# Side chains at the interface of a VapC9 minibinder

The target is a VapC9 PIN-like domain-containing protein from Nitrososphaerota.

Target sequence: MKVLFDASFLMLSAELGKDLISLAEDAIGEKIEPYILCDSIEELKAISKHRGKRASLAKVALKLAEKMTLIKLDLEEALEVDEKLLRASRMHGLILATIDSKLMKKARETGIPVLSVGRGLKIRLEGIIP

Starting minibinder: MESNSFFSPEEFAEFLMKILEEFIEELEKDGGDDEDIEYLQRLYDRVRRRYYEARYRRRRRRRNARRRFFQ

In silico complex, binder last:
């Protein structure tokens, strides 16, 4: 199953020191084909240029992203990465993986399936899976 | 595909330990904030604990499989 990961999901994986994608595969019982936007990579790079723990976690998140398939949107009208994530998910039939509650709400409202991590590392898969 | 789906818990922990070691060394060398170094050291310690726990579980499973094979 094809999943588009946002920066928040990778940052959580780095912060916990856990392979959340493998945990999701175990919980769902299906292999995940991981995708990431160029824009999400740029978000992580911007964070990583600062000093401090969050910048170090962003560098870890970038290492995790190295094995993902990169998506670059050809014509970009949206200003925010959240809107690009929703558009890419619709265009490519991807499940959206995020822990950002505002993005999850927008995905639900527009019929995009969501993969999330709840309390106690519970994997949740919501919506109609393509 | 040798992506994240092929990491064992032990392999993933080892991967993160190596990354964190390098980042901690860079911060120490560059005079990084002690608070940030301590945070990364605590994260490293959590990941190291998981590494040894995963290694212990793998070794127990191997011993149990061998015992059942010879029963």

All structures and binding outcomes here are computer predictions, not measurements.

## The two helices

Q: How does p.Phe15Met + p.Asp30Asn affect the binder's affinity?

A: Predicted affinity falls, so the starting design remains the reference, the best so far. Binder Phe15 rests against target Lys63, while Asp30 grazes target Arg51. The variant cannot be placed reliably, leaving the responsible substitution unknown.

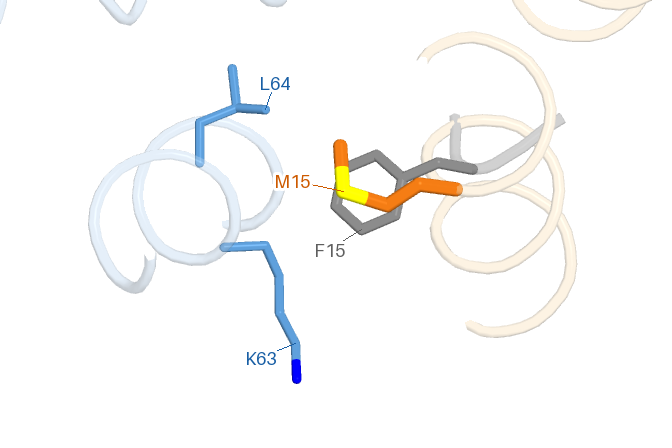
p.Phe15Met near target Lys63 and Leu64, with the old side chain gray, the new one orange and target residues blue. Each close-up shows one of several predicted models, with close polar atoms joined by dashes; only those that persist from model to model count as bonds in the text.

Q: Would p.Leu40Phe + p.Arg50Asn compromise the hold on the target?

A: Yes, the predicted hold weakens. Binder Leu40 lies against target Ser56, and Arg50 hydrogen-bonds to the backbone of target Leu16 and Gly17. No dependable complex emerges; phenylalanine may crowd the serine, or asparagine may be too short to reach that backbone.

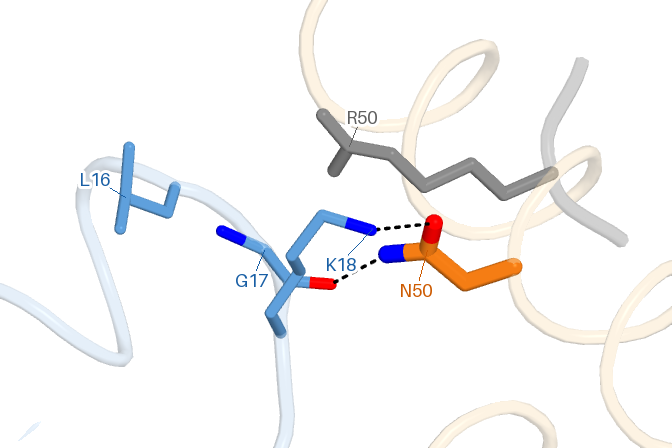
p.Arg50Asn beside target Leu16, Gly17 and Lys18.

Q: Does the p.Glu2Lys + p.Phe23Val variant hold on more tightly?

A: Seemingly yes, by a large predicted margin, and it becomes the reference. Binder position 2 makes no lasting contact either way. Phe23 touches target Lys59 and Val60, whereas Val23 keeps only Lys59. Binder Glu22 gains a salt bridge to target Lys63, and the backbone of binder Gly31 a hydrogen bond to target Arg51. A smaller side chain may let the helix settle better, though neither substitution is tested alone.

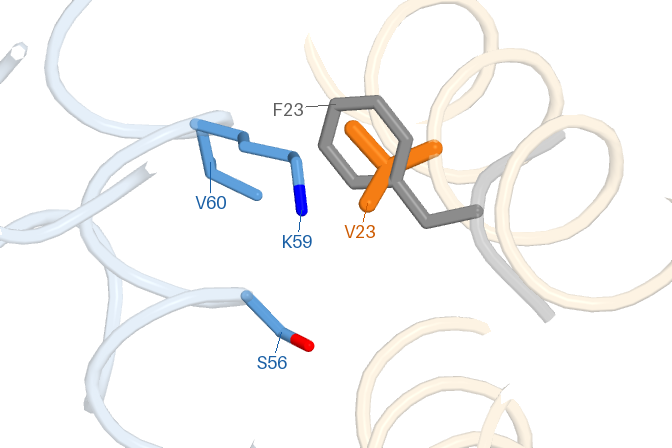
p.Phe23Val facing target Ser56, Lys59 and Val60.

Q: What does p.Glu26Phe + p.Asp36Tyr do to affinity?

A: Predicted affinity drops sharply. Binder Glu26 brushes target Lys59, and Asp36 hydrogen-bonds to the backbone of target Gly52 and Lys53. The variant's position is uncertain, but swapping small or flexible acids for bulky rings plausibly suits this lysine-rich surface poorly.

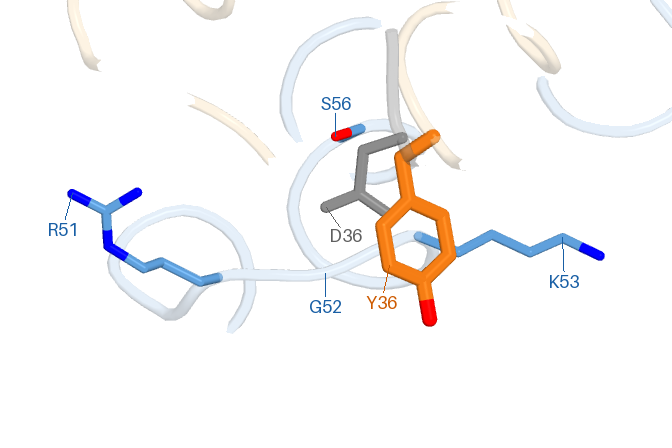
p.Asp36Tyr near target Arg51, Gly52, Lys53 and Ser56.

Q: Would p.Asn4His + p.Val23Trp weaken the hold?

A: Yes, severely, according to the prediction. In the reference, binder Asn4 hydrogen-bonds to target Glu25 and the backbone of target Ile32, while Val23 meets target Lys59. The variant finds no convincing fit, perhaps because tryptophan is too large for position 23.

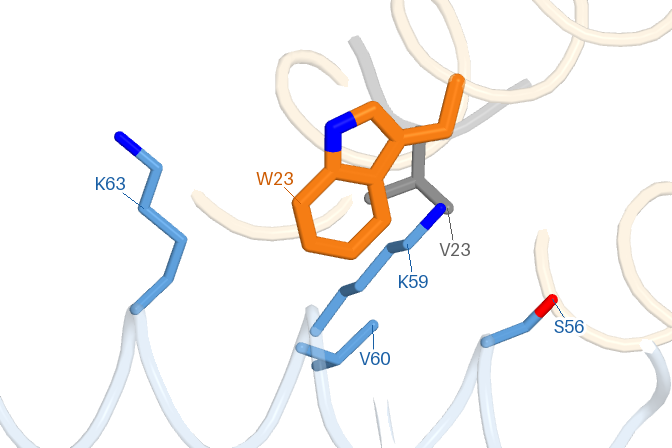
p.Val23Trp facing target Ser56, Lys59, Val60 and Lys63.

Q: Does the p.Asn4Leu + p.Asp34Pro variant grip more tightly?

A: Seemingly not; its predicted grip is similar, and the reference stays. Binder Leu4 trades asparagine's hydrogen bonds for packing against target Ile21, Leu64, Lys67 and Met68. Position 34 stays out of steady contact, and binder Gly31 loses its bond to target Arg51. The gains and losses may cancel.

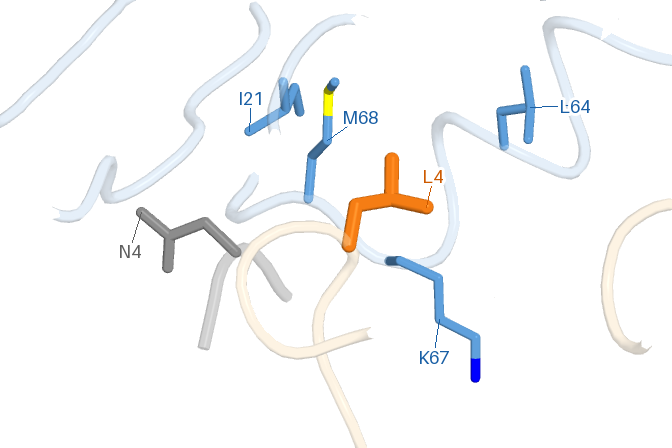
p.Asn4Leu near target Ile21, Leu64, Lys67 and Met68, with the old binder overlaid on the new pose.

Q: How does affinity respond to p.Val23Phe + p.Tyr39Lys?

A: It is predicted to fall steeply. Binder Val23 contacts target Lys59, and Tyr39 lies against target Lys53 and Leu57; the variant has no trustworthy placement. This round restores the bulk at 23 and replaces a packing ring with a positive charge beside a target lysine. Both could hurt.

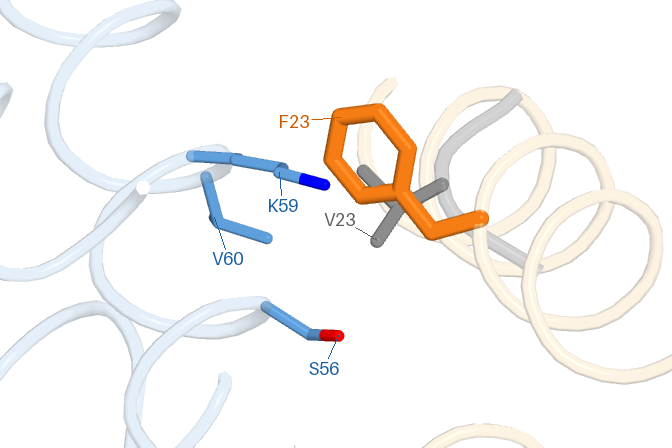
p.Val23Phe facing target Ser56, Lys59 and Val60.

Q: Would p.Lys2Met + p.Leu43Trp compromise the hold?

A: Yes, the modelled hold loosens. Binder position 2 remains free. Leu43 only skims the target, whereas Trp43 presses on target Ala14, Leu57 and Val60. Other contacts form, including a salt bridge from binder Glu26 to target Lys63. However, binder Gly31, Asp36 and Tyr39 lose their links to target Arg51, Lys53 and Leu57, respectively. The large ring may fill space at the cost of shifting helix 2.

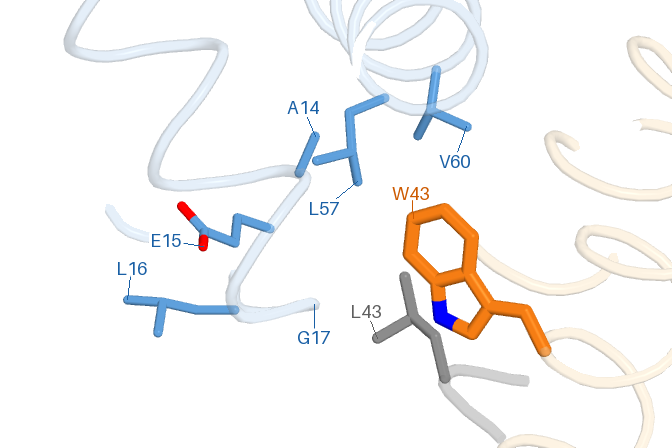
p.Leu43Trp among target Ala14, Glu15, Leu57 and Val60.

## Helix 1 and its neighbours

Q: Does the p.Ile19Val + p.Leu20Ile variant hold on more tightly?

A: Seemingly not; the predicted grip barely changes, and the reference stands. Binder Val19 meets target Val60 and Lys63 as isoleucine does, and position 20 still grazes Val60. These conservative swaps appear tolerated, even though binder Gly31 and Asp36 lose their bonds to target Arg51 and Lys53, and binder Arg42 approaches the like-charged Lys53.

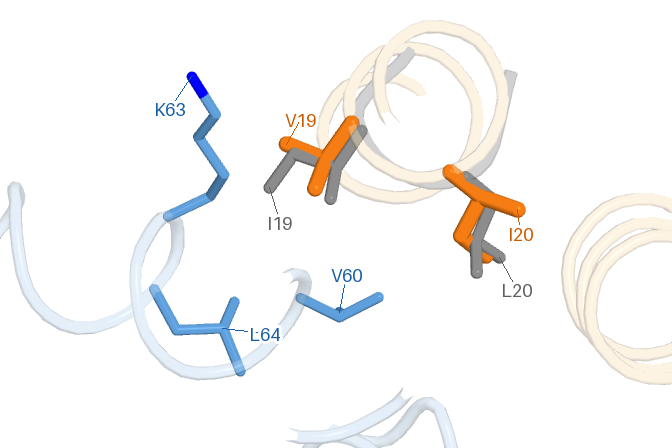
p.Ile19Val + p.Leu20Ile opposite target Val60, Lys63 and Leu64.

Q: What is the effect of p.Phe7Met + p.Phe12Trp on affinity?

A: Predicted affinity rises, giving a new reference. Binder Met7 touches target Lys67 more lightly than phenylalanine does. Trp12 keeps target Lys18 and Asp19, gives up Leu64 and adds Gly17, whose lack of a side chain may leave room for a broad ring. Binder Ile19 now reaches target Leu64, Leu20 rests on target Val60, and Glu26 forms a salt bridge with target Lys63. Helix 1 seems better seated, with the credit belonging to the pair.

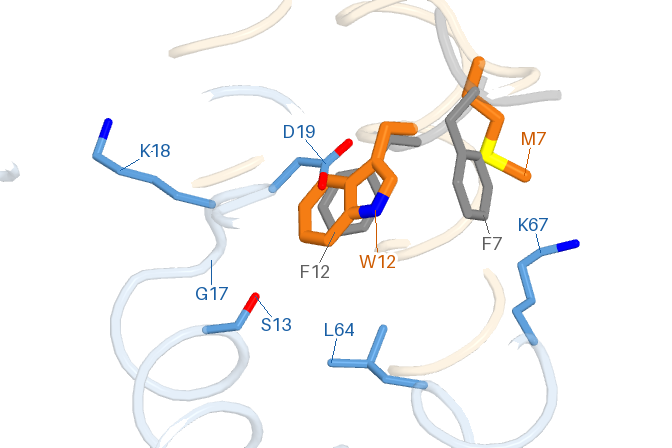
p.Phe7Met + p.Phe12Trp near target Gly17, Lys18, Asp19, Leu64 and Lys67.

Q: Would p.Ser5Thr + p.Glu26Ala loosen the hold?

A: Yes, a weaker hold is expected. Binder position 5 brushes target Glu25 and Lys31 with either side chain. Ala26, short and uncharged, loses the salt bridge to target Lys63, which is the likelier cause.

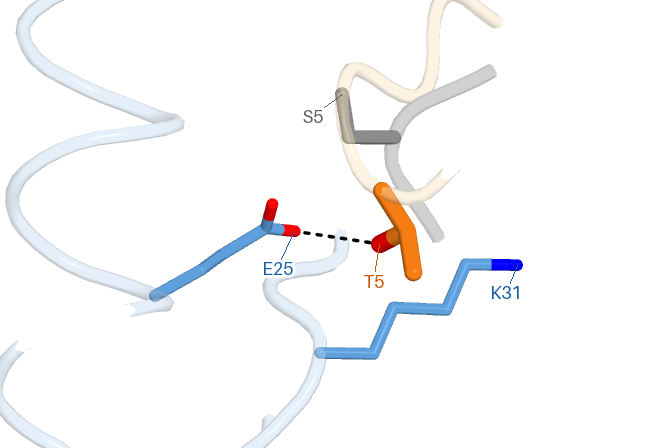
p.Ser5Thr beside target Glu25 and Lys31.

Q: Does the p.Leu16His + p.Leu43Met variant grip more tightly?

A: Seemingly not; its predicted grip is far looser. Binder His16 meets target Gly17 just as leucine does, while Met43 exchanges several glancing contacts for packing on target Glu15. The contacts do not explain so large a loss, though burying a polar ring at 16 could be costly.

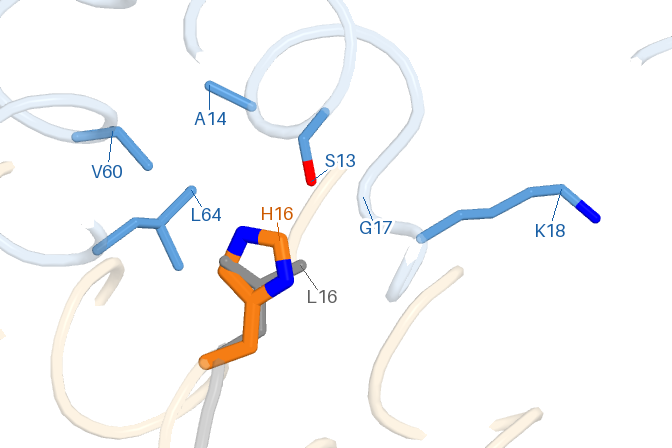
p.Leu16His near target Ala14, Gly17, Val60 and Leu64.

Q: How does p.Glu22Ser + p.Leu40Glu affect affinity?

A: Computed affinity decreases greatly, and the variant cannot be docked with confidence. Serine cannot reproduce binder Glu22's salt bridge to target Lys63. Glutamate also puts a charge where binder Leu40 nestles against target Ser56. Either could account for the result.

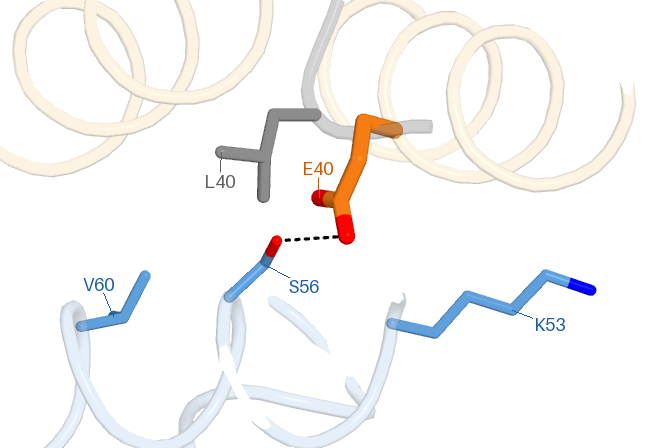
p.Leu40Glu near target Lys53, Ser56 and Val60.

Q: Would p.Phe15His + p.Leu16Met compromise the hold?

A: Unlikely; the predicted hold tightens, and this variant becomes the reference. Binder His15 keeps phenylalanine's contact with target Lys67, while position 16 shifts from target Gly17 to Val60. Flexible, nonpolar methionine may suit that hydrophobic spot better than leucine or histidine, although His15 could also contribute.

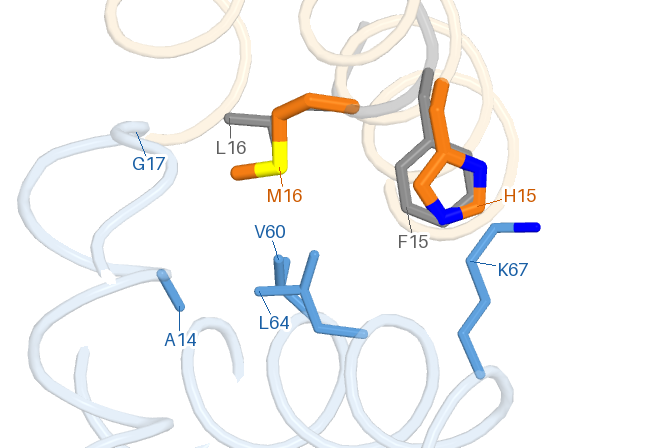
p.Phe15His + p.Leu16Met near target Gly17, Val60, Leu64 and Lys67.

## The amino terminus and helix 2

Q: Does the p.Met1Ser + p.Lys2Leu variant hold on more tightly?

A: Seemingly not; the predicted grip is about the same, so the reference is kept. Unlike methionine, binder Ser1 grazes target Lys31 and Glu33, but position 2 still has no steady partner. This tip appears to matter little.

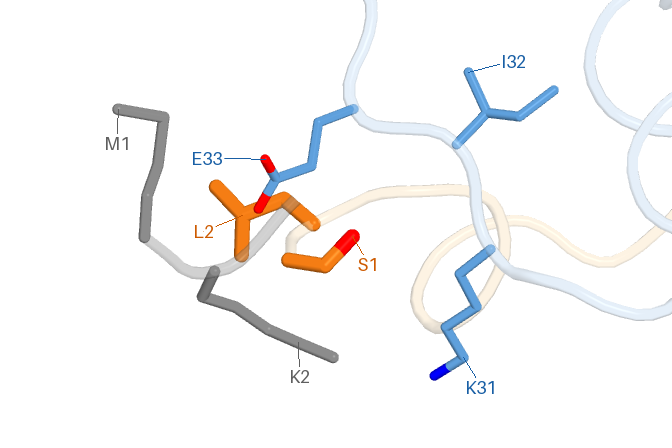
p.Met1Ser + p.Lys2Leu near target Lys31, Ile32 and Glu33, with the old binder overlaid on the new pose.

Q: What does p.Ser3His + p.Asp36Gln do to affinity?

A: Predicted affinity decreases. Binder His3 adds only faint contact with target Gly29 and Lys31. Gln36 keeps aspartate's bond to the backbone of target Gly52 and reaches Ser56, but loses the bond to Lys53. Binder Met16 picks up target Gly17, while His15 and Gly31 let go of target Lys67 and Arg51. A short, negative side chain probably fits best at 36, where backbone amides begin a target helix.

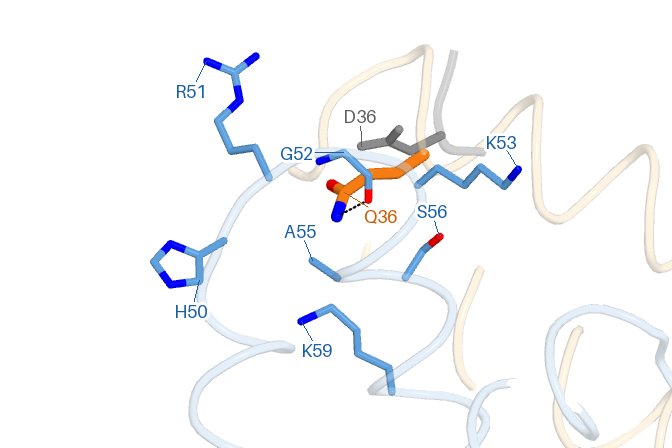
p.Asp36Gln near target Arg51, Gly52, Lys53 and Ser56.

## The whole interface

The best design carries p.Glu2Lys + p.Phe7Met + p.Phe12Trp + p.Phe15His + p.Leu16Met + p.Phe23Val and is predicted to bind far better than the start.

Its sequence: MKSNSFMSPEEWAEHMMKILEEVIEELEKDGGDDEDIEYLQRLYDRVRRRYYEARYRRRRRRRNARRRFFQ

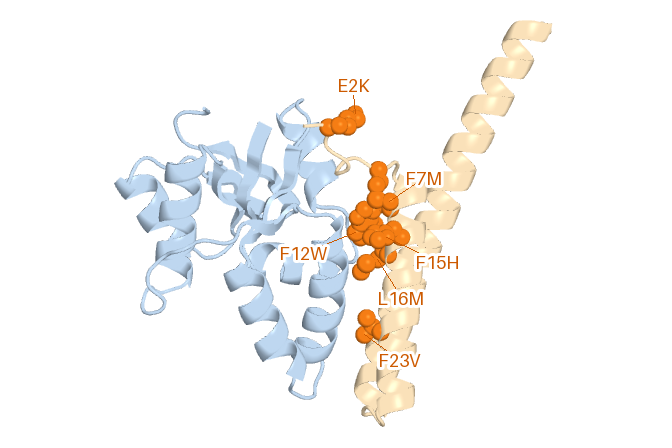
The final complex, with the target pale blue, the binder pale orange and side chains that differ from the start as orange spheres.

Q: What does this target want from a binder?

A: With the caution that substitutions come in pairs, the predictions favor moderately sized nonpolar side chains at binder positions 16, 19, 20 and 23, gathered around target Val60. Aromatic rings suit the edges: binder Trp12 over target Gly17 to Asp19, His15 against target Lys67, and Tyr39 against target Lys53 and Leu57.

They also favor acids facing the target's basic surface: binder Glu22 and Glu26 at target Lys63, Asp33 at target Arg51, and Asp36 at the backbone of target Gly52 and Lys53. Leucine is worth keeping at binder positions 40 and 43, as is the long Arg50, which reaches the backbone of target Leu16 and Gly17.

The predictions argue against large rings at binder positions 23, 36, 40 and 43, histidine at 16, lysine at 39, glutamate at 40, and removing the acids at 22, 26 or 36.